Interviewer: An arginine stands out at this site, sitting on a loop among otherwise helical residues. It belongs to our target, an anti-sigma factor antagonist from Phycisphaerae, and we start from an 86-residue minibinder.

The target sequence is: MNDRTPLKVTTSDHDGARVLHPQGEIGYQEAPEFRTFVRAAFDAKPRAVVVDLGGVAYMGTPGVATLVEGLQISKRVGIPLVVAAMNDRVRAIFEIARLHTVFKIAASVDEAVKP

The starting binder is: SEEKEKALEEFIRELQKAKSKREFIATIIQYFAELSPEDAYEYLKKNAHKLPPKFRRLFEKIKKEMDKAFEEGNLAKVFEILLDRP

Here is the predicted structure of the unmutated complex.
């Protein structure tokens, strides 16, 4: 029996912004499901897509790659993507890869959902 | 366009300035994420001969996987390949 926290994704809407709330870990096993939620969020054509990483203790390479794929969708369809509430471990991965210069990053979901 | 061409030229110049394998890979990730990944990759392939030898060898090690990922349209895999490098 594996001790990993299974991924659970909930959604909420805030003033036209669609917020994704993944909880758990996002590694190789979880990335395909995470990807489907990211794509569905853009398909709803919200004012913005926000990914709340406050419940994500660990994000592996497949999870980060999924967010970068989301950024490409964001540019193609013209809907902003904001990543919010990263812990220090996840933020360090973004900074090492220089992704902090290309993503919109917010300290909190409340800040991310502002127009 | 002229702005895209200038950005691609800058990409190669920044790769030439990289001080480590980590910085080299991070620069690729940055420019792929900010520009068209396909256009940046094609430009990198055409200009790989301009890179310092250790970076050319690093690029050659990942090129086959990168080619396959782009052929399949699997952009997530492109970034996985790059992010898995130390």
């Amino acid at each position: 029996m594996n001790d990993r926290t299974p991924l659970k994704v909930t959604t909420s809407d805030h003033d036209g912004a669609r917020v994704l709330h993944p909880q758990g870990e996002i590694g190789y096993q979880e990335a395909p499901e995470f990807r489907t939620f990211v794509r569905a969020a853009f398909d709803a054509k919200p004012r913005a897509v926000v990914v709340d990483l406050g419940g994500v203790a660990y994000m592996g390479t497949p999870g980060v790659a999924t967010l970068v794929e989301g950024l490409q969708i964001s540019k193609r369809v013209g809907i902003p993507l904001v990543v919010a509430a990263m812990n220090d471990r996840v933020r360090a991965i973004f900074e090492i890869a220089r992704l902090h210069t290309v993503f919109k990053i917010a300290a909190s979901v409340d800040e991310a959902v502002k127009p | 366009s002229e702005e895209k061409e200038k950005a691609l030229e800058e990409f190669i110049r920044e790769l030439q300035k990289a001080k480590s394998k980590r910085e080299f890979i991070a620069t690729i990730i940055q420019y792929f994420a900010e520009l068209s990944p396909e256009d940046a990759y094609e430009y990198l392939k055409k200009n790989a001969h301009k890179l310092p030898p250790k970076f050319r060898r690093l690029f050659e090690k990942i090129k086959k996987e990168m080619d396959k990922a782009f052929e399949e349209g699997n952009l997530a895999k492109v970034f996985e390949i790059l992010l898995d490098r130390p």

How do they meet?

Designer: Every structure and binding outcome here is computed, and none is measured. That arginine is the target's Arg98. The binder's second helix lies against it and its neighbours Ile96, Ala97 and Leu99, and reaches along to target Gln72 and Lys75. The binder's fifth helix covers the target's Thr61, Pro62, Val64, Ala65 and Val68.

Interviewer: Does mutating the binder's isoleucine 29 to phenylalanine give the target a stronger partner?

Designer: No, a weaker one is predicted. Ile29, on the second helix, rests against target Ala97 and Leu99. The mutant has no reliable placement, so I can only infer that an aromatic ring is too bulky there. The starting design remains the incumbent, the best so far, on which the next mutant is built.

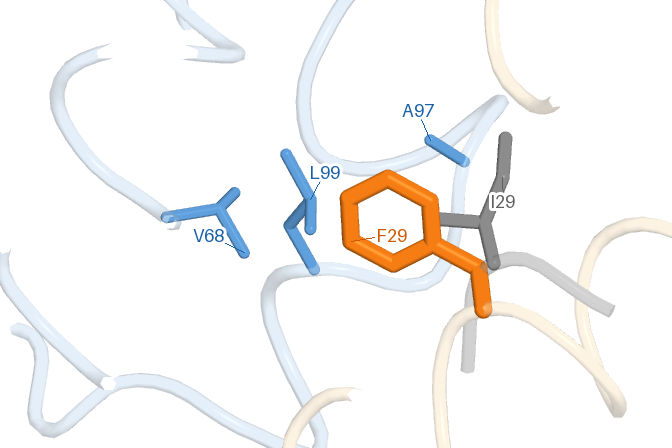
Isoleucine 29 to phenylalanine, with the old side chain gray, the new one orange, and target Val68, Ala97 and Leu99 blue. Only one of the repeated predictions is pictured each time, with dashes for its possible hydrogen bonds; the text counts only contacts that most of the models share.

Interviewer: Might you tell me if serine 36 to valine makes this a weaker binder?

Designer: Not weaker, just equivalent in the prediction. Neither side chain keeps a steady contact with the target from this binder loop, which probably explains the indifference. Ser36 stays.

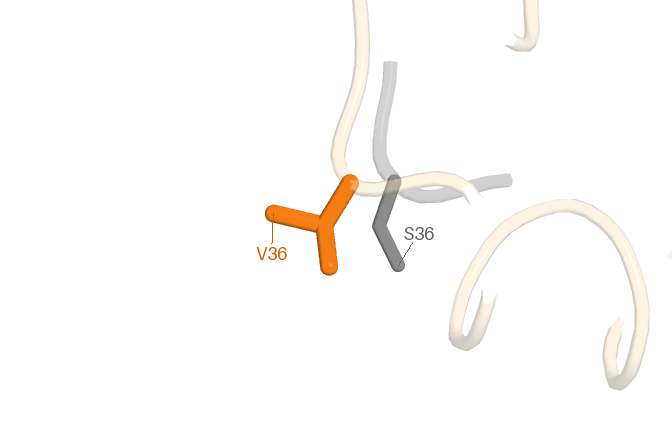
Serine 36 to valine, with no target residue near enough to draw.

Interviewer: Evaluate isoleucine 25 to valine, glutamate 34 to lysine and asparagine 74 to aspartate together: better, worse or equivalent?

Designer: A better binder, as modelled, and the new incumbent. In a binder loop, Asp74 forms a salt bridge with target Arg35, where the neutral asparagine has no lasting contact. Lys34 keeps the glutamate's backbone hydrogen bond to target Lys75 and its contact with Val102, while position 25 stays out of the interface. Elsewhere, binder Gln30 gains a hydrogen bond to target Thr101, and binder Leu75 settles against target Gln72. The mutations arrive together, so none can take the credit alone.

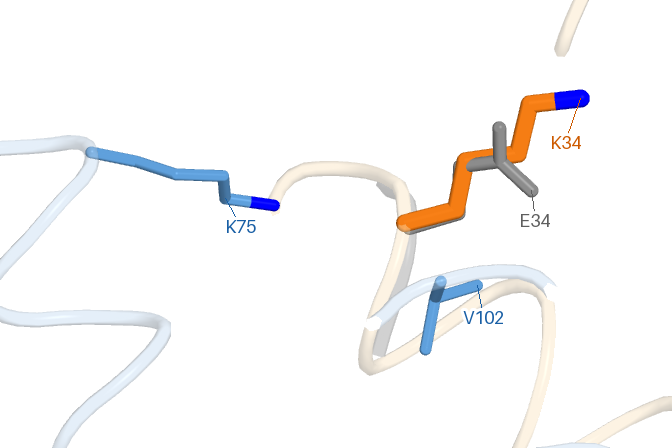
Glutamate 34 to lysine, beside target Lys75 and Val102.

Interviewer: Should leucine 75 to asparagine be considered a downgrade from the incumbent?

Designer: No, essentially a lateral move in predicted binding. Leu75, on the fifth helix, leans on target Gln72, and asparagine gives that up. The contact apparently contributes little, though we keep the leucine.

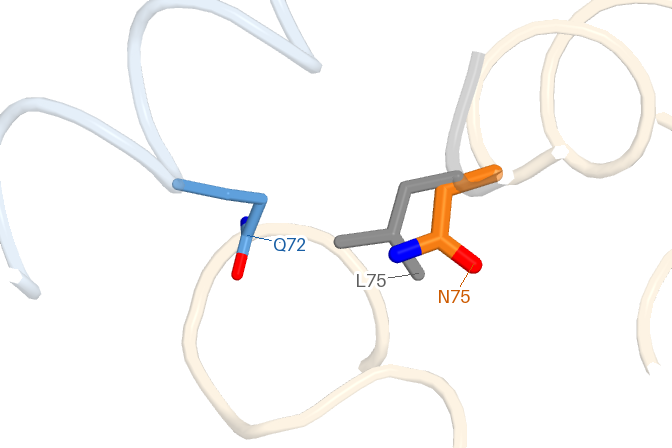
Leucine 75 to asparagine, beside target Gln72.

Interviewer: Rate aspartate 84 to asparagine: helps, hurts or neutral?

Designer: Neutral, by the prediction. Both side chains hydrogen-bond to target Thr61 from the fifth helix, suggesting that this contact needs a polar partner but no charge. Asp84 stays.

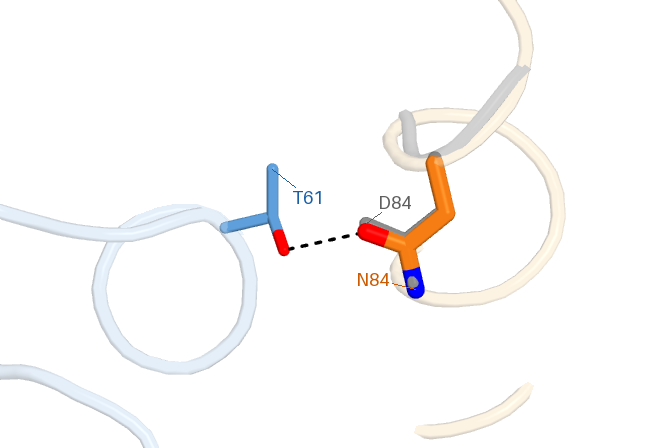
Aspartate 84 to asparagine, beside target Thr61.

Interviewer: Could you check whether alanine 76 to methionine gives the target a stronger partner?

Designer: The prediction is an equivalent one. Ala76 touches target Glu69, and the longer methionine also reaches Arg35, Ala65 and Thr66, while binder Leu75 loses contact with target Gln72. The wider reach brings no net gain, perhaps because pinning down a flexible side chain has a cost. The incumbent stands.

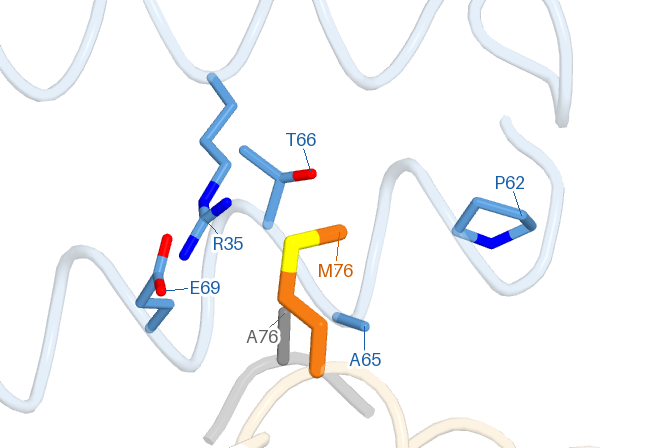
Alanine 76 to methionine, among target Arg35, Ala65, Thr66 and Glu69.

Interviewer: I wonder whether proline 37 to glutamate makes the binder weaker.

Designer: Yes, far weaker in the prediction. Pro37, at the start of the third helix, sits against target Gln72, whereas the mutant finds no dependable docking position. A long, charged side chain may suit this spot poorly compared with a compact nonpolar one, but there are no new contacts to confirm that.

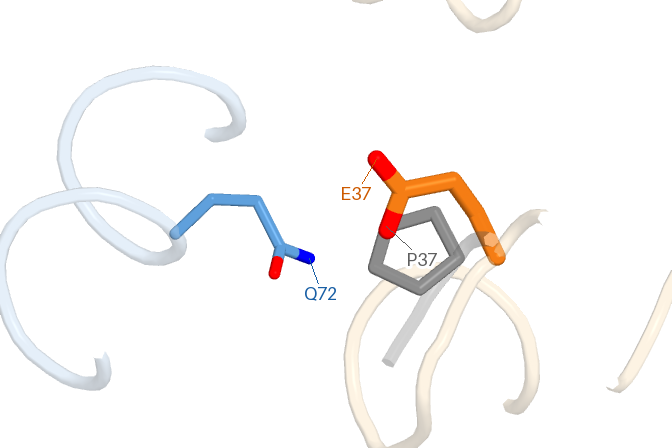
Proline 37 to glutamate, beside target Gln72.

Interviewer: Evaluate glutamate 23 to lysine, alanine 26 to proline and isoleucine 29 to valine: better, worse or equivalent?

Designer: Equivalent, as computed. Lys23 replaces a salt bridge to target Arg98 with a positive charge close to it. Pro26 keeps alanine's contacts with target Ala97 and Arg98, and the shorter Val29 holds target Leu99 but loses Ala97. The contacts don't explain why those losses cost so little. None of these mutations is carried forward.

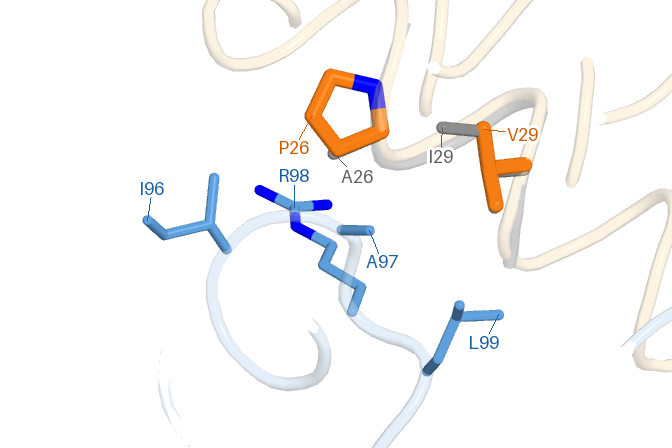
Alanine 26 to proline and isoleucine 29 to valine, facing target Ile96, Ala97, Arg98 and Leu99.

Interviewer: We would like to know whether alanine 26 to leucine is a downgrade.

Designer: Yes, a predicted downgrade. Leucine still meets target Ala97 and Arg98, but its neighbours suffer. Binder Thr27 and Gln30 lose their hydrogen bonds to target Arg98 and Thr101, and binder Ile29 parts from target Ala97. Binder Asp74 also comes near the like-charged target Glu69. I infer that the larger side chain nudges the second helix out of place.

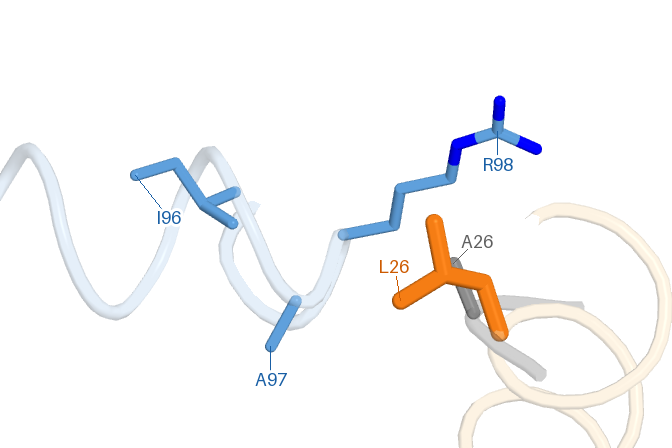
Alanine 26 to leucine, facing target Ile96, Ala97 and Arg98.

Interviewer: Rate alanine 33 to glycine: helps, hurts or neutral?

Designer: It hurts predicted binding badly. Ala33 makes backbone hydrogen bonds to target Gln72 and Lys75, and the mutant cannot be placed with any certainty. Glycine could make the same bonds, so the likelier trouble is the missing methyl group, or added flexibility that loosens the end of the second helix.

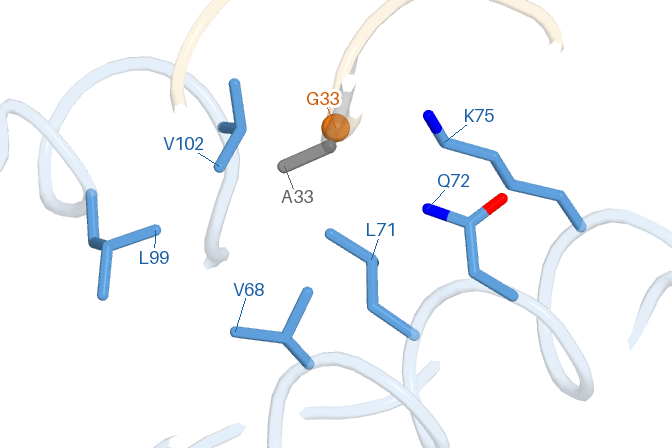
Alanine 33 to glycine, among target Val68, Leu71, Gln72, Lys75, Leu99 and Val102.

Interviewer: Does phenylalanine 32 to arginine give the target a stronger partner than the incumbent?

Designer: No, a much weaker one is expected. Phe32, on the second helix, only grazes target Gln72, yet arginine leaves no trustworthy arrangement of the complex. So slight a contact cannot explain that. Possibly a long, charged side chain disturbs the binder's own packing.

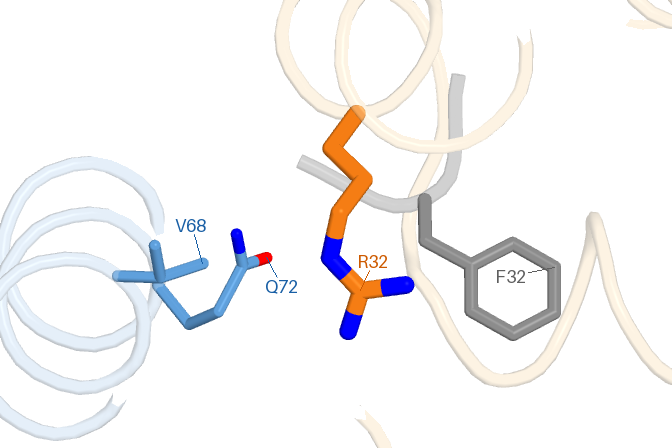
Phenylalanine 32 to arginine, laid onto the earlier design's pose, near target Val68 and Gln72.

Interviewer: And does phenylalanine 32 to tryptophan make it a weaker binder?

Designer: Yes, far weaker, as modelled. The light touch on target Gln72 again gives way to an uncertain placement. Tryptophan is aromatic and uncharged, so excess size may be a problem it shares with arginine.

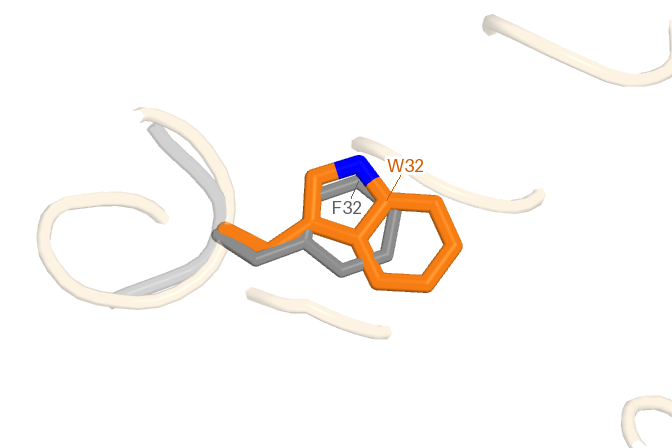
Phenylalanine 32 to tryptophan, with no target residue near enough to draw.

Interviewer: Evaluate alanine 26 to aspartate: better, worse or equivalent?

Designer: A worse binder, by the prediction. Alanine touches target Ala97 and Arg98, while aspartate keeps only Ala97. One might expect an acid to pair with the arginine, but no salt bridge appears. This seems to be a snug spot where a carboxylate gives up water for little return.

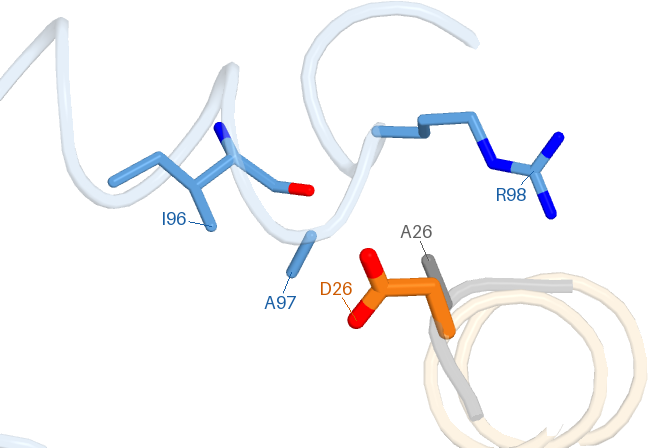
Alanine 26 to aspartate, facing target Ile96, Ala97 and Arg98.

Interviewer: Should alanine 26 to tyrosine count as a downgrade?

Designer: Yes, a computed downgrade. Tyrosine keeps target Ala97 but trades Arg98 for Ile96. As with leucine, binder Ile29 loses target Ala97 and binder Asp74 approaches target Glu69, which again suggests that bulk here shifts the binder. Ala26 stays.

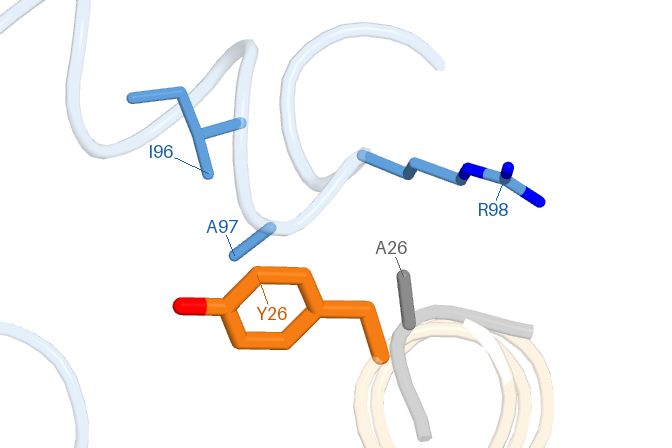
Alanine 26 to tyrosine, facing target Ile96, Ala97 and Arg98.

Interviewer: Rate phenylalanine 32 to leucine: helps, hurts or neutral?

Designer: It helps predicted binding, and this mutant becomes the incumbent. Leucine brushes target Gln72 as lightly as phenylalanine does, so the contacts don't account for the gain. Given the arginine and tryptophan results, a smaller hydrophobic side chain may let the binder's helices settle more comfortably.

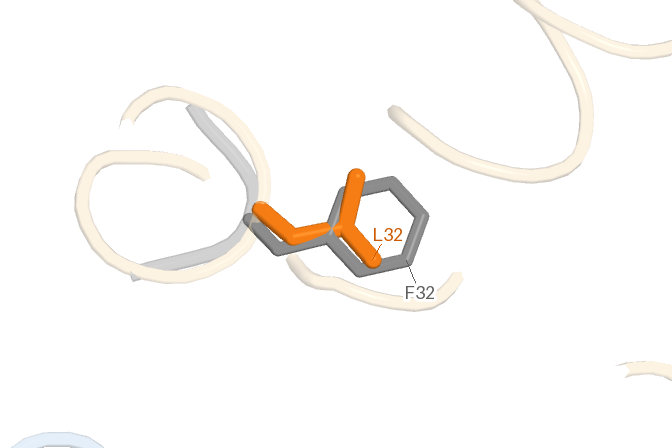
Phenylalanine 32 to leucine, with no target residue near enough to draw.

Interviewer: Could you check whether proline 86 to leucine gives the target a stronger partner?

Designer: Yes, a far stronger one is predicted. Pro86, the binder's last residue, has no stable contact with the target, whereas leucine lies against target Ile96 and Ala97. Its branched hydrocarbon side chain plausibly shields that nonpolar patch from water and anchors the binder's tail. This is the new incumbent.

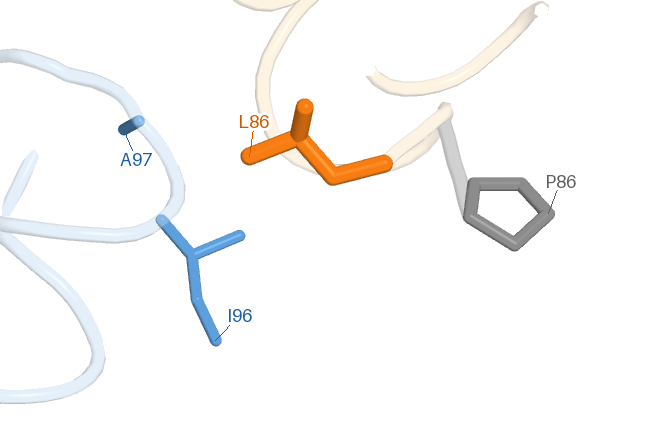
Proline 86 to leucine, beside target Ile96 and Ala97.

Interviewer: I wonder whether serine 36 to valine, leucine 75 to isoleucine and arginine 85 to tyrosine together weaken the binder.

Designer: Not weaker, just equivalent, as computed. Binder positions 36 and 85 have no persistent target contact before or after, and Ile75 only skims target Gln72, where leucine rests more fully. That fits a minor role for this contact. The incumbent is unchanged.

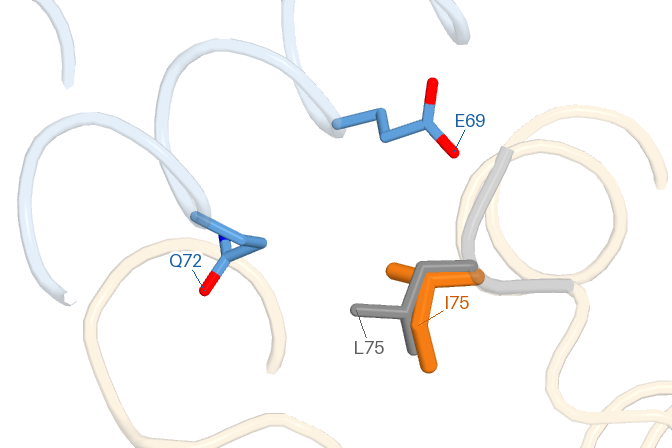
Leucine 75 to isoleucine, near target Glu69 and Gln72.

Interviewer: Evaluate leucine 32 to alanine, proline 37 to alanine and lysine 77 to arginine: better, worse or equivalent?

Designer: Equivalent in the prediction, so they are not kept. Both alanines make backbone hydrogen bonds to target Gln72, replacing leucine's faint touch and proline's packing, while position 77 stays uninvolved. Binder Leu35 switches its backbone bond from target Lys75 to Gln72, and binder Ala33 also lets go of Lys75. Binder Phe79 gains contact with Gln72, and binder Ala76 a backbone bond to target Glu69. Gains and losses seem to cancel.

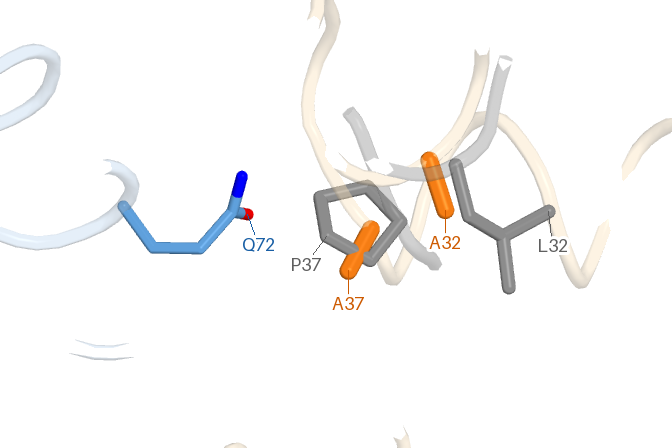
Proline 37 to alanine and leucine 32 to alanine, around target Gln72.

Interviewer: Is the mutant with glutamine 30 to aspartate, leucine 75 to tryptophan and alanine 76 to leucine a downgrade?

Designer: Yes, a large predicted downgrade, which the contacts explain poorly. Asp30 keeps glutamine's contact with target Arg98 and its hydrogen bond to Thr101, and Trp75 still meets target Gln72. Leu76 exchanges target Glu69 for Arg35, Ala65 and Thr66, and binder Asp74 even escapes its closeness to Glu69. Enlarging adjacent residues may crowd the fifth helix, but no single mutation can be blamed.

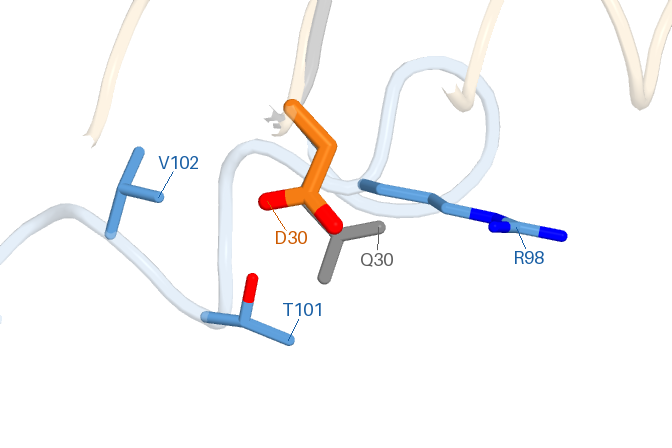
Glutamine 30 to aspartate, near target Arg98, Thr101 and Val102.

Interviewer: Which design comes out best overall?

Designer: The incumbent carrying isoleucine 25 to valine, phenylalanine 32 to leucine, glutamate 34 to lysine, asparagine 74 to aspartate and proline 86 to leucine. It is predicted to bind far better than the start, with a confidently modelled interface.

Its sequence is: SEEKEKALEEFIRELQKAKSKREFVATIIQYLAKLSPEDAYEYLKKNAHKLPPKFRRLFEKIKKEMDKAFEEGDLAKVFEILLDRL

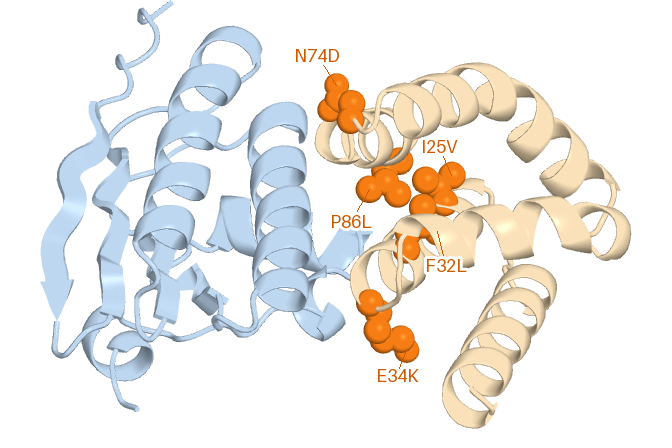
The whole final complex, with the target pale blue, the binder pale orange and side chains that differ from the start as orange spheres.

Interviewer: What does this target want from a binder?

Designer: The predictions favor nonpolar cover for target Ile96, Ala97 and Leu99, supplied by a compact residue at binder position 26, an aliphatic one at 29 and leucine at 86. Binder Phe79 and Leu83 cover the patch around target Ala65, though neither is varied here. Around these, binder Glu23 and Thr27 engage target Arg98, binder Gln30 bonds to target Thr101, and either aspartate or asparagine at 84 serves target Thr61. The binder's backbone from 33 to 35 holds target Lys75, with Ala33 and Pro37 meeting target Gln72. Leucine is favored at binder position 32, despite hardly touching the target.

In the binder, the predictions argue against bulk or an acid at 26, phenylalanine at 29, arginine or tryptophan at 32, glycine at 33 and glutamate at 37, and against combining Asp30, Trp75 and Leu76. Nor should one rely on binder Asp74 pairing with target Arg35, since in the final model that bridge is absent and the aspartate lies near the like-charged target Glu69.